# Point mutations in a nanobody against an ATP-dependent DNA ligase family profile domain-containing protein

The target is an ATP-dependent DNA ligase family profile domain-containing protein from Alphaproteobacteria.

Target sequence: MRGRKKPHGTENFILFDVVYQDGTRSSRRRIPSTHVGGLDGDKAVAALIEEQDRKIAEMSGVRRSPVKTFVRSSGQ

Starting nanobody, numbered sequentially along the chain: QVQLVESGGGLVQPGGSLRLSCVASGFTFSDYDYAYMGWFRQAPGKEREGLSLIDMDDSGGTSYSDSVKGRFTISRDNAKNTVYLQMNSLKPEDTAVYYCVALAVLGDSPYKYWGQGTQVTVSS

All structures and effects on binding described here come from computational prediction, not from experiment.

(1) G61E, in CDR2, is predicted to impair binding relative to the starting design. The glycine only grazes target R25 and R64, whereas glutamate rests against target T24 and R25 and hydrogen-bonds to the R25 backbone. Binder Y34 and V105 also gain contacts. These additions do not explain the decline, which may reflect a need for glycine's small size or backbone freedom.

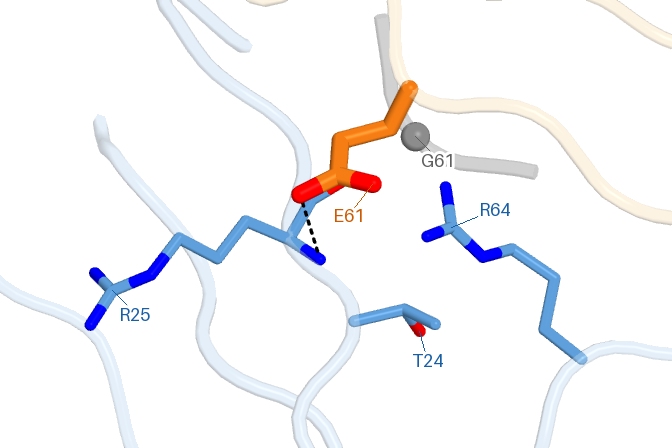
G61E with target T24, R25 and R64, showing the old side chain in gray, the new one in orange and target residues in blue. Each close-up shows one of several predicted models, with close polar atoms joined by dashes; some don't hold up in repeat predictions, and the text doesn't count them.

(2) G61K gives a far poorer predicted binder than the starting design, which remains the incumbent. The mutant cannot be placed on the target reliably, so its contacts are unknown. Lysine may add repulsion from target R25 and R64 to the cost of losing glycine.

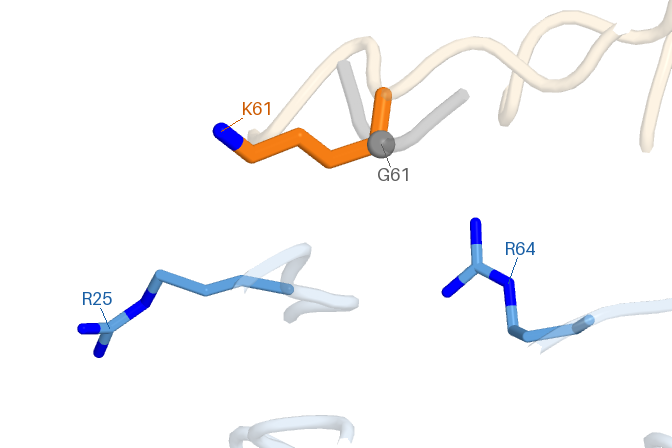
G61K with target R25 and R64.

(3) T28D, in CDR1, is predicted to improve binding, and the mutant becomes the incumbent. Neither threonine nor aspartate keeps a stable contact with the target, so direct interactions do not account for the gain. Longer-range attraction to the arginine-rich target is one possibility.

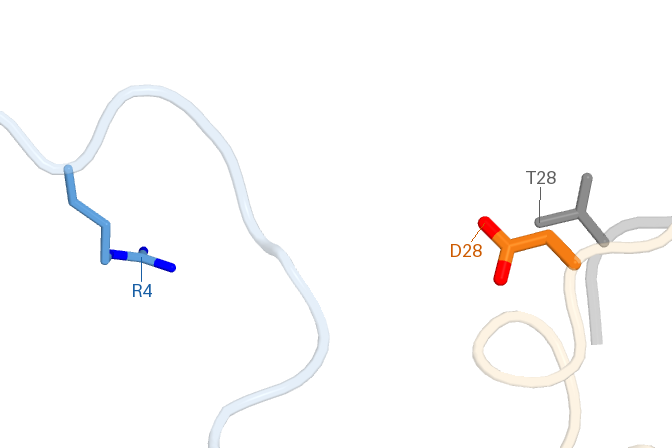
T28D with target R4.

(4) D108T, in CDR3, leaves predicted binding about the same and is not kept. The aspartate's salt bridge to target K55 gives way to a hydrogen bond from the threonine backbone, and binder L103 loses contact with target I56. In this background the salt bridge appears dispensable.

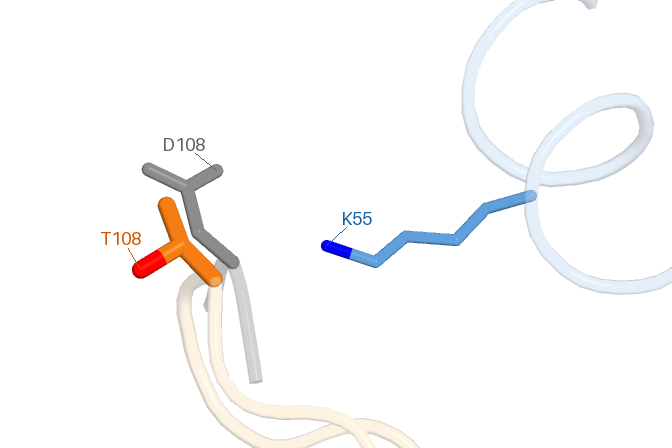
D108T with target K55.

(5) Y32D, in CDR1, is predicted to impair binding severely. The backbone at this position still hydrogen-bonds to target R30, but the nanobody shifts. Binder D33 no longer lies against R30, Y34 leaves target Q52 for R30, and binder L106 meets Q52. The tyrosine may help hold the loop in a shape that positions its neighbours.

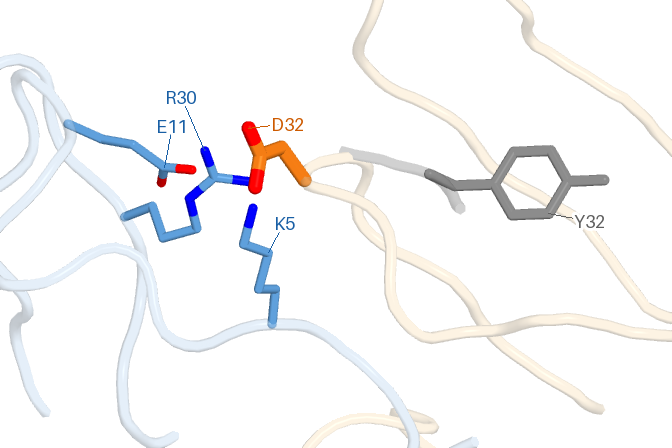
Y32D with target K5, E11 and R30, the old binder superimposed on the new pose.

(6) With D33E, in CDR1, the nanobody is a poorer predicted binder. Aspartate lies against target R30 and forms a salt bridge with it, while glutamate touches target F13 instead. The charge is unchanged, so the extra methylene probably carries the carboxylate out of position for pairing with the arginine.

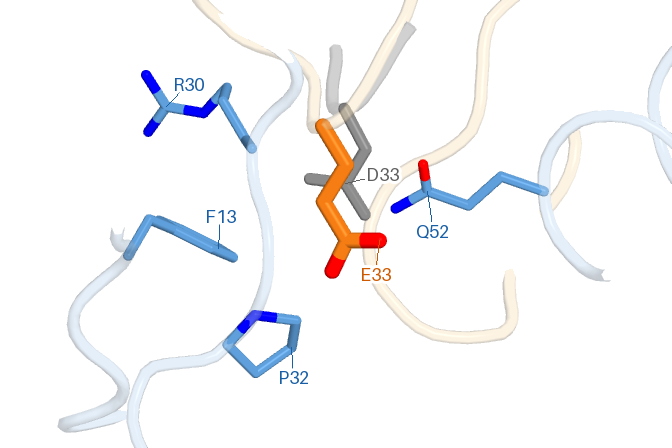
D33E with target F13, R30, P32 and Q52.

(7) L53I, in CDR2, makes a much poorer predicted binder. Leucine reaches target S60 and V62, but isoleucine reaches only S60. Binder L103 exchanges target I56 for S60, Y32 loses its backbone hydrogen bond to target R30, and D57 loses its packing against target S26. Branching closer to the backbone seems to spoil a close fit, with effects across the interface.

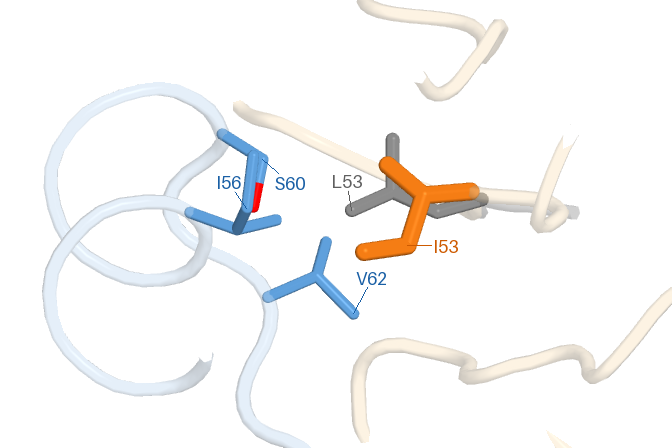
L53I with target I56, S60 and V62.

(8) Y32W is predicted to impair binding greatly. The backbone hydrogen bond to target R30 disappears, and tryptophan finds no lasting contact. Binder D33 and D57 stop resting against target R30 and S26, respectively, and D108 loses its salt bridge to target K55, although D57 gains a hydrogen bond to target S27. Since a small acid and a larger aromatic both fare badly, the loop may depend on tyrosine's particular shape.

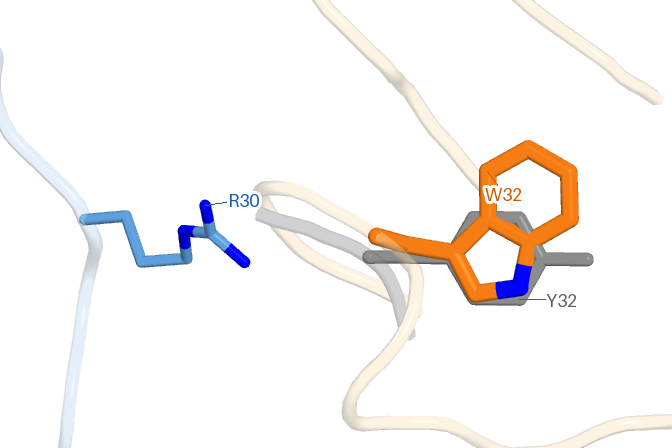
Y32W with target R30.

(9) L106R, in CDR3, yields a better predicted binder and joins T28D in the incumbent. Leucine only brushes target R30, and arginine has no persistent partner, so the contacts leave the gain unexplained. A polar side chain may simply suit a position with so little to bury against the target.

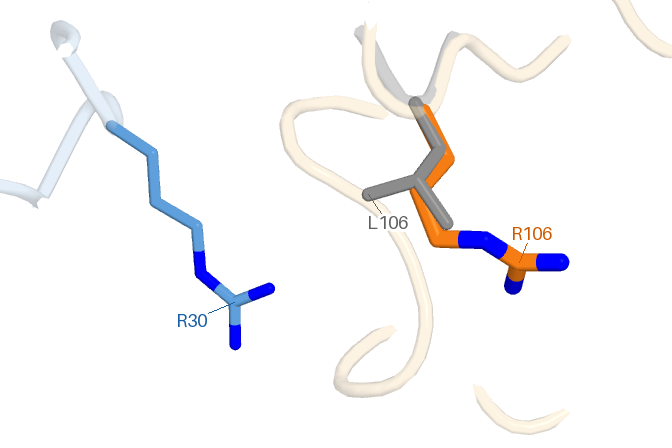
L106R with target R30.

(10) D108T, now made alongside L106R, is predicted to impair binding. As in mutant 4, a backbone hydrogen bond replaces the salt bridge to target K55. The same local exchange was neutral there, which suggests that its cost depends on the surrounding sequence, though the contacts do not show how.

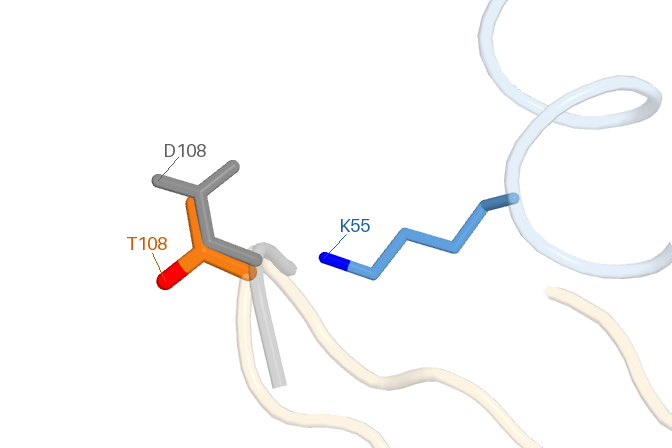
D108T with target K55.

(11) D57E, in CDR2, produces a far poorer predicted binder. Aspartate nestles against target S26 and S27, hydrogen-bonding to S26 and to the S27 backbone, whereas glutamate merely skims target S27 and R28. Binder S59 picks up contacts with S27, but D55 loses its salt bridge to target R64. Hydrogen bonds demand precise geometry, and the longer side chain likely overshoots its partners.

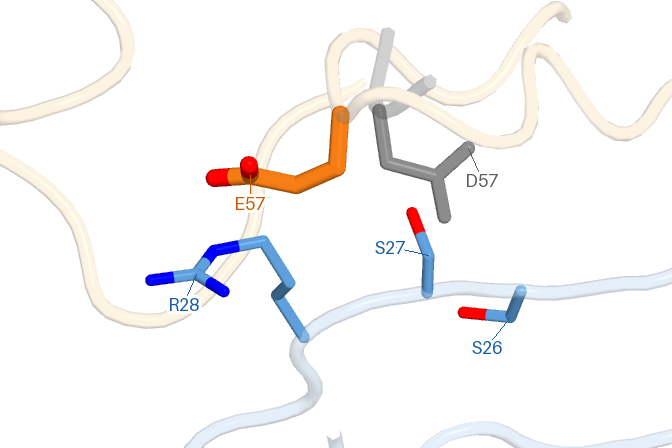
D57E with target S26, S27 and R28.

(12) D33Y is predicted to impair binding sharply. Tyrosine hydrogen-bonds to target E11 and leans on F13, giving up the packing and salt bridge with target R30. Binder Y36 switches its hydrogen bond from target R64 to R29, and D57 loses packing against target S26. As with D33E, contact with F13 appears a poor substitute for pairing with R30.

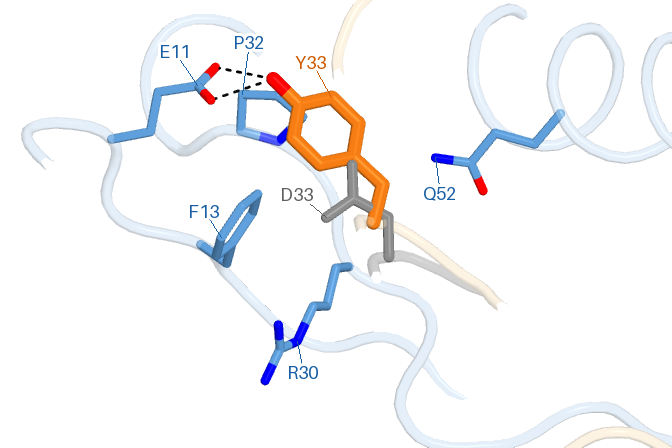
D33Y with target E11, F13, R30, P32 and Q52.

(13) The CDR3 mutant L103V is a much poorer predicted binder. Leucine contacts target M59 in the incumbent, and valine touches both I56 and M59, but the nanobody moves and its D57 no longer sits against target S26. The shorter side chain may reach the target helix only at the expense of the fit elsewhere.

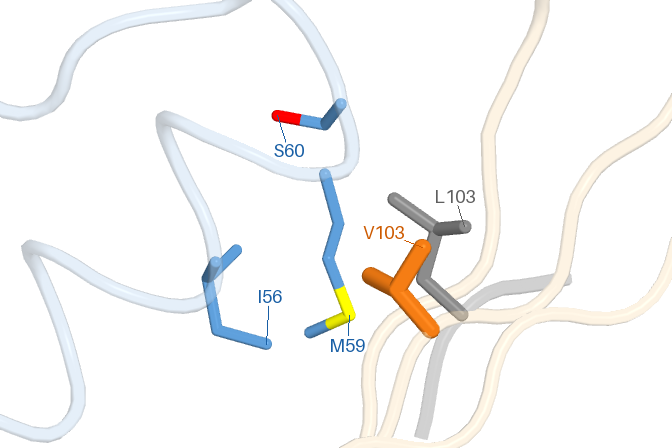
L103V with target I56, M59 and S60.

(14) K112F, in CDR3, is predicted to impair binding. Lysine lies along target M59 and hydrogen-bonds to its backbone. Phenylalanine preserves the nonpolar contact, but its ring cannot donate that hydrogen bond, which is the likely source of the loss.

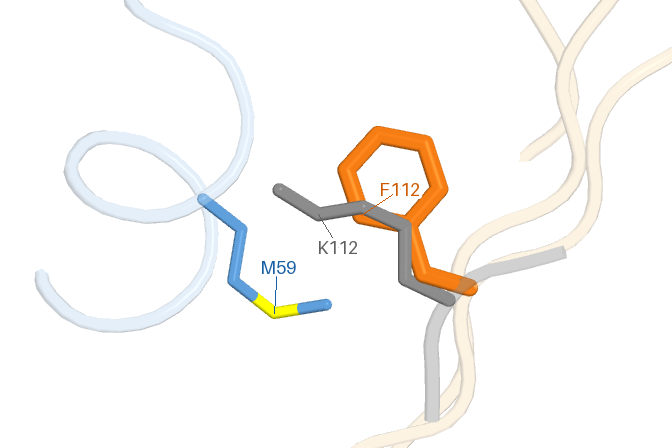
K112F with target M59.

(15) Y36R, in CDR1, is predicted to improve binding and is carried forward with T28D and L106R. Tyrosine touches target I56 and hydrogen-bonds to R64, while arginine lies against both, despite sharing R64's positive charge. Binder D33 gains a backbone-to-backbone hydrogen bond with target R30, and binder Y34 and D57 gain hydrogen bonds to target R64 and S27, respectively. Those from Y34 to the target Q52 backbone and from the binder S59 backbone to S27 are lost. The benefit may come from this rearranged network outweighing the repulsion.

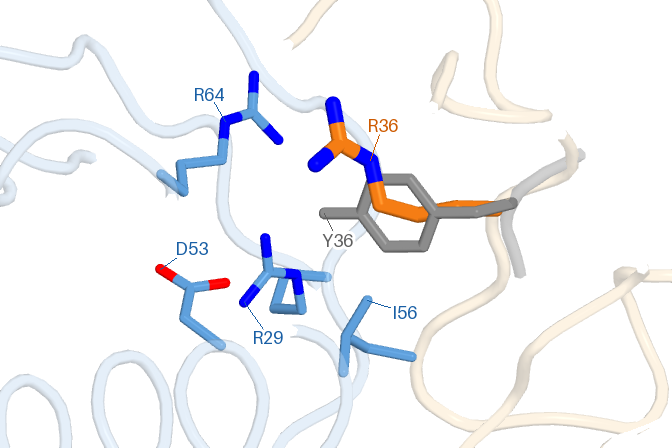
Y36R with target R29, D53, I56 and R64.

(16) D58L, in CDR2, makes little difference to predicted binding, and the incumbent stands. The backbone hydrogen bond from this position to target S27 is lost, leaving only a glancing contact. Neither that bond nor the negative charge seems to contribute much.

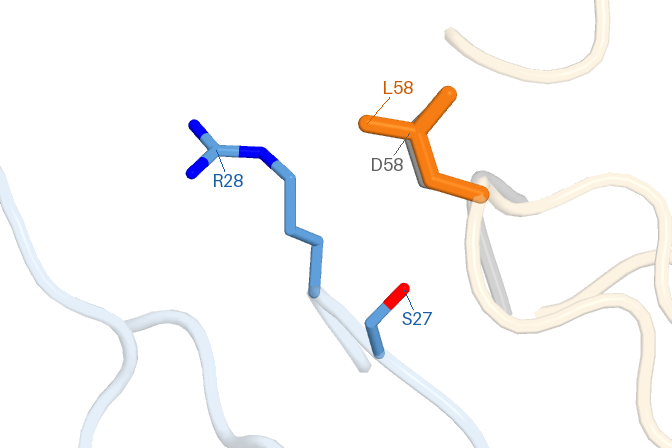
D58L with target S27 and R28.

(17) With Y111W, in CDR3, predicted binding is essentially unchanged, and the mutation is not adopted. Either ring makes only marginal contact with target M59, consistent with a position at the edge of the interface. Binder S59 regains its backbone hydrogen bond to target S27 without evident benefit.

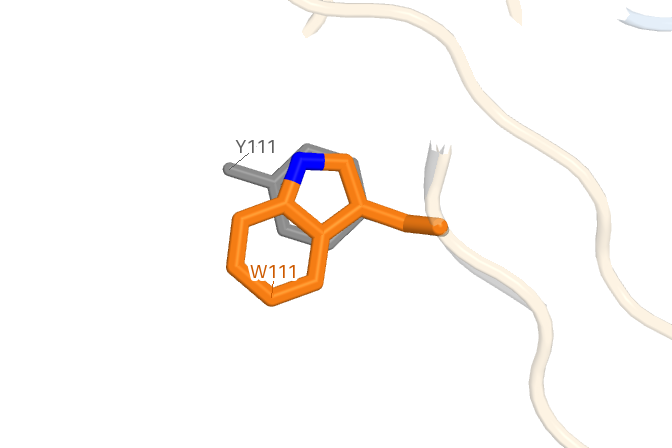
Y111W, with no target residue near enough to be drawn.

(18) D108Y matches the incumbent closely in predicted binding and is not retained. Tyrosine gives up the salt bridge to target K55 but keeps the hydrogen bond from its own backbone to that lysine. Together with the D108T mutants, this suggests that the need for aspartate varies with the background and perhaps the replacement.

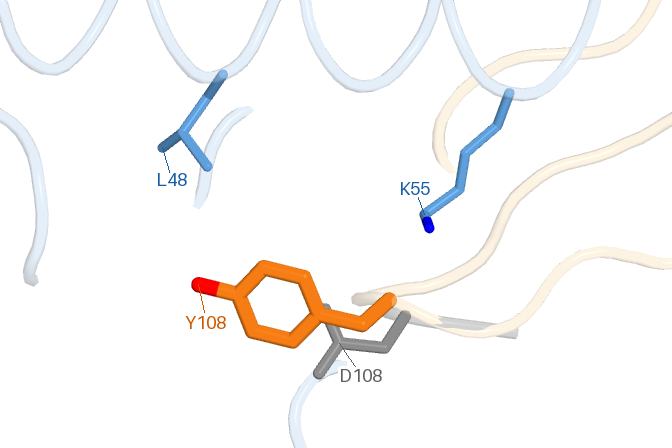
D108Y with target L48 and K55.

The best design overall is mutant 15, which carries T28D, Y36R and L106R. It is a far better predicted binder than the starting nanobody, and its interface is modelled with confidence.

Final sequence: QVQLVESGGGLVQPGGSLRLSCVASGFDFSDYDYARMGWFRQAPGKEREGLSLIDMDDSGGTSYSDSVKGRFTISRDNAKNTVYLQMNSLKPEDTAVYYCVALAVRGDSPYKYWGQGTQVTVSS

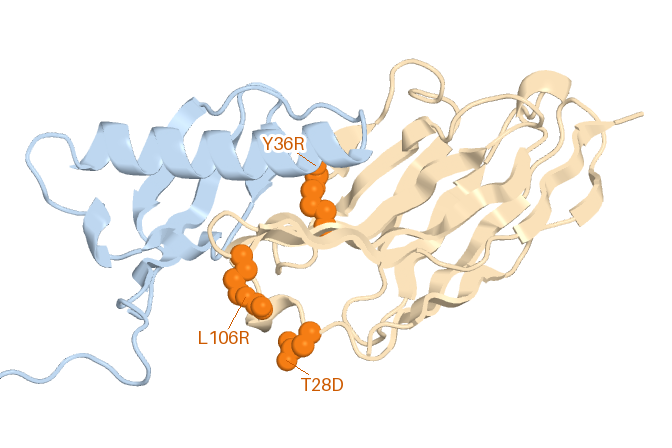
The final complex, with the target in pale blue, the binder in pale orange and the side chains changed by T28D, Y36R and L106R as orange spheres.

Along the target's strand and loop segment from R25 to R30, the predictions favor short acidic side chains. Binder D33 pairs with target R30, and binder D57 hydrogen-bonds to target S26 and S27, with even glutamate a poorer choice at either site. Binder D55, which was not varied, adds a salt bridge to target R64.

Against the target helix and the adjoining V62, the predictions favor nonpolar contact of a specific shape: leucine at binder positions 53 and 103, plus a lysine at 112 that both touches target M59 and hydrogen-bonds to its backbone. Binder Y34, F40, V105 and P110 complete this surface but were not mutated. Arginine is preferred to tyrosine at binder position 36, beside target I56 and R64. Outside the steady contacts, aspartate is favored at binder position 28 and arginine at 106, so no simple rule of net charge applies.

Binder positions 58 and 111 tolerate the replacements tried, and 108 does so in some cases. The predictions argue against putting a long charged residue at binder G61, exchanging Y32 for aspartate or tryptophan, enlarging D33 or D57, introducing beta-branching at L53 or L103, and removing the hydrogen-bond donor at K112.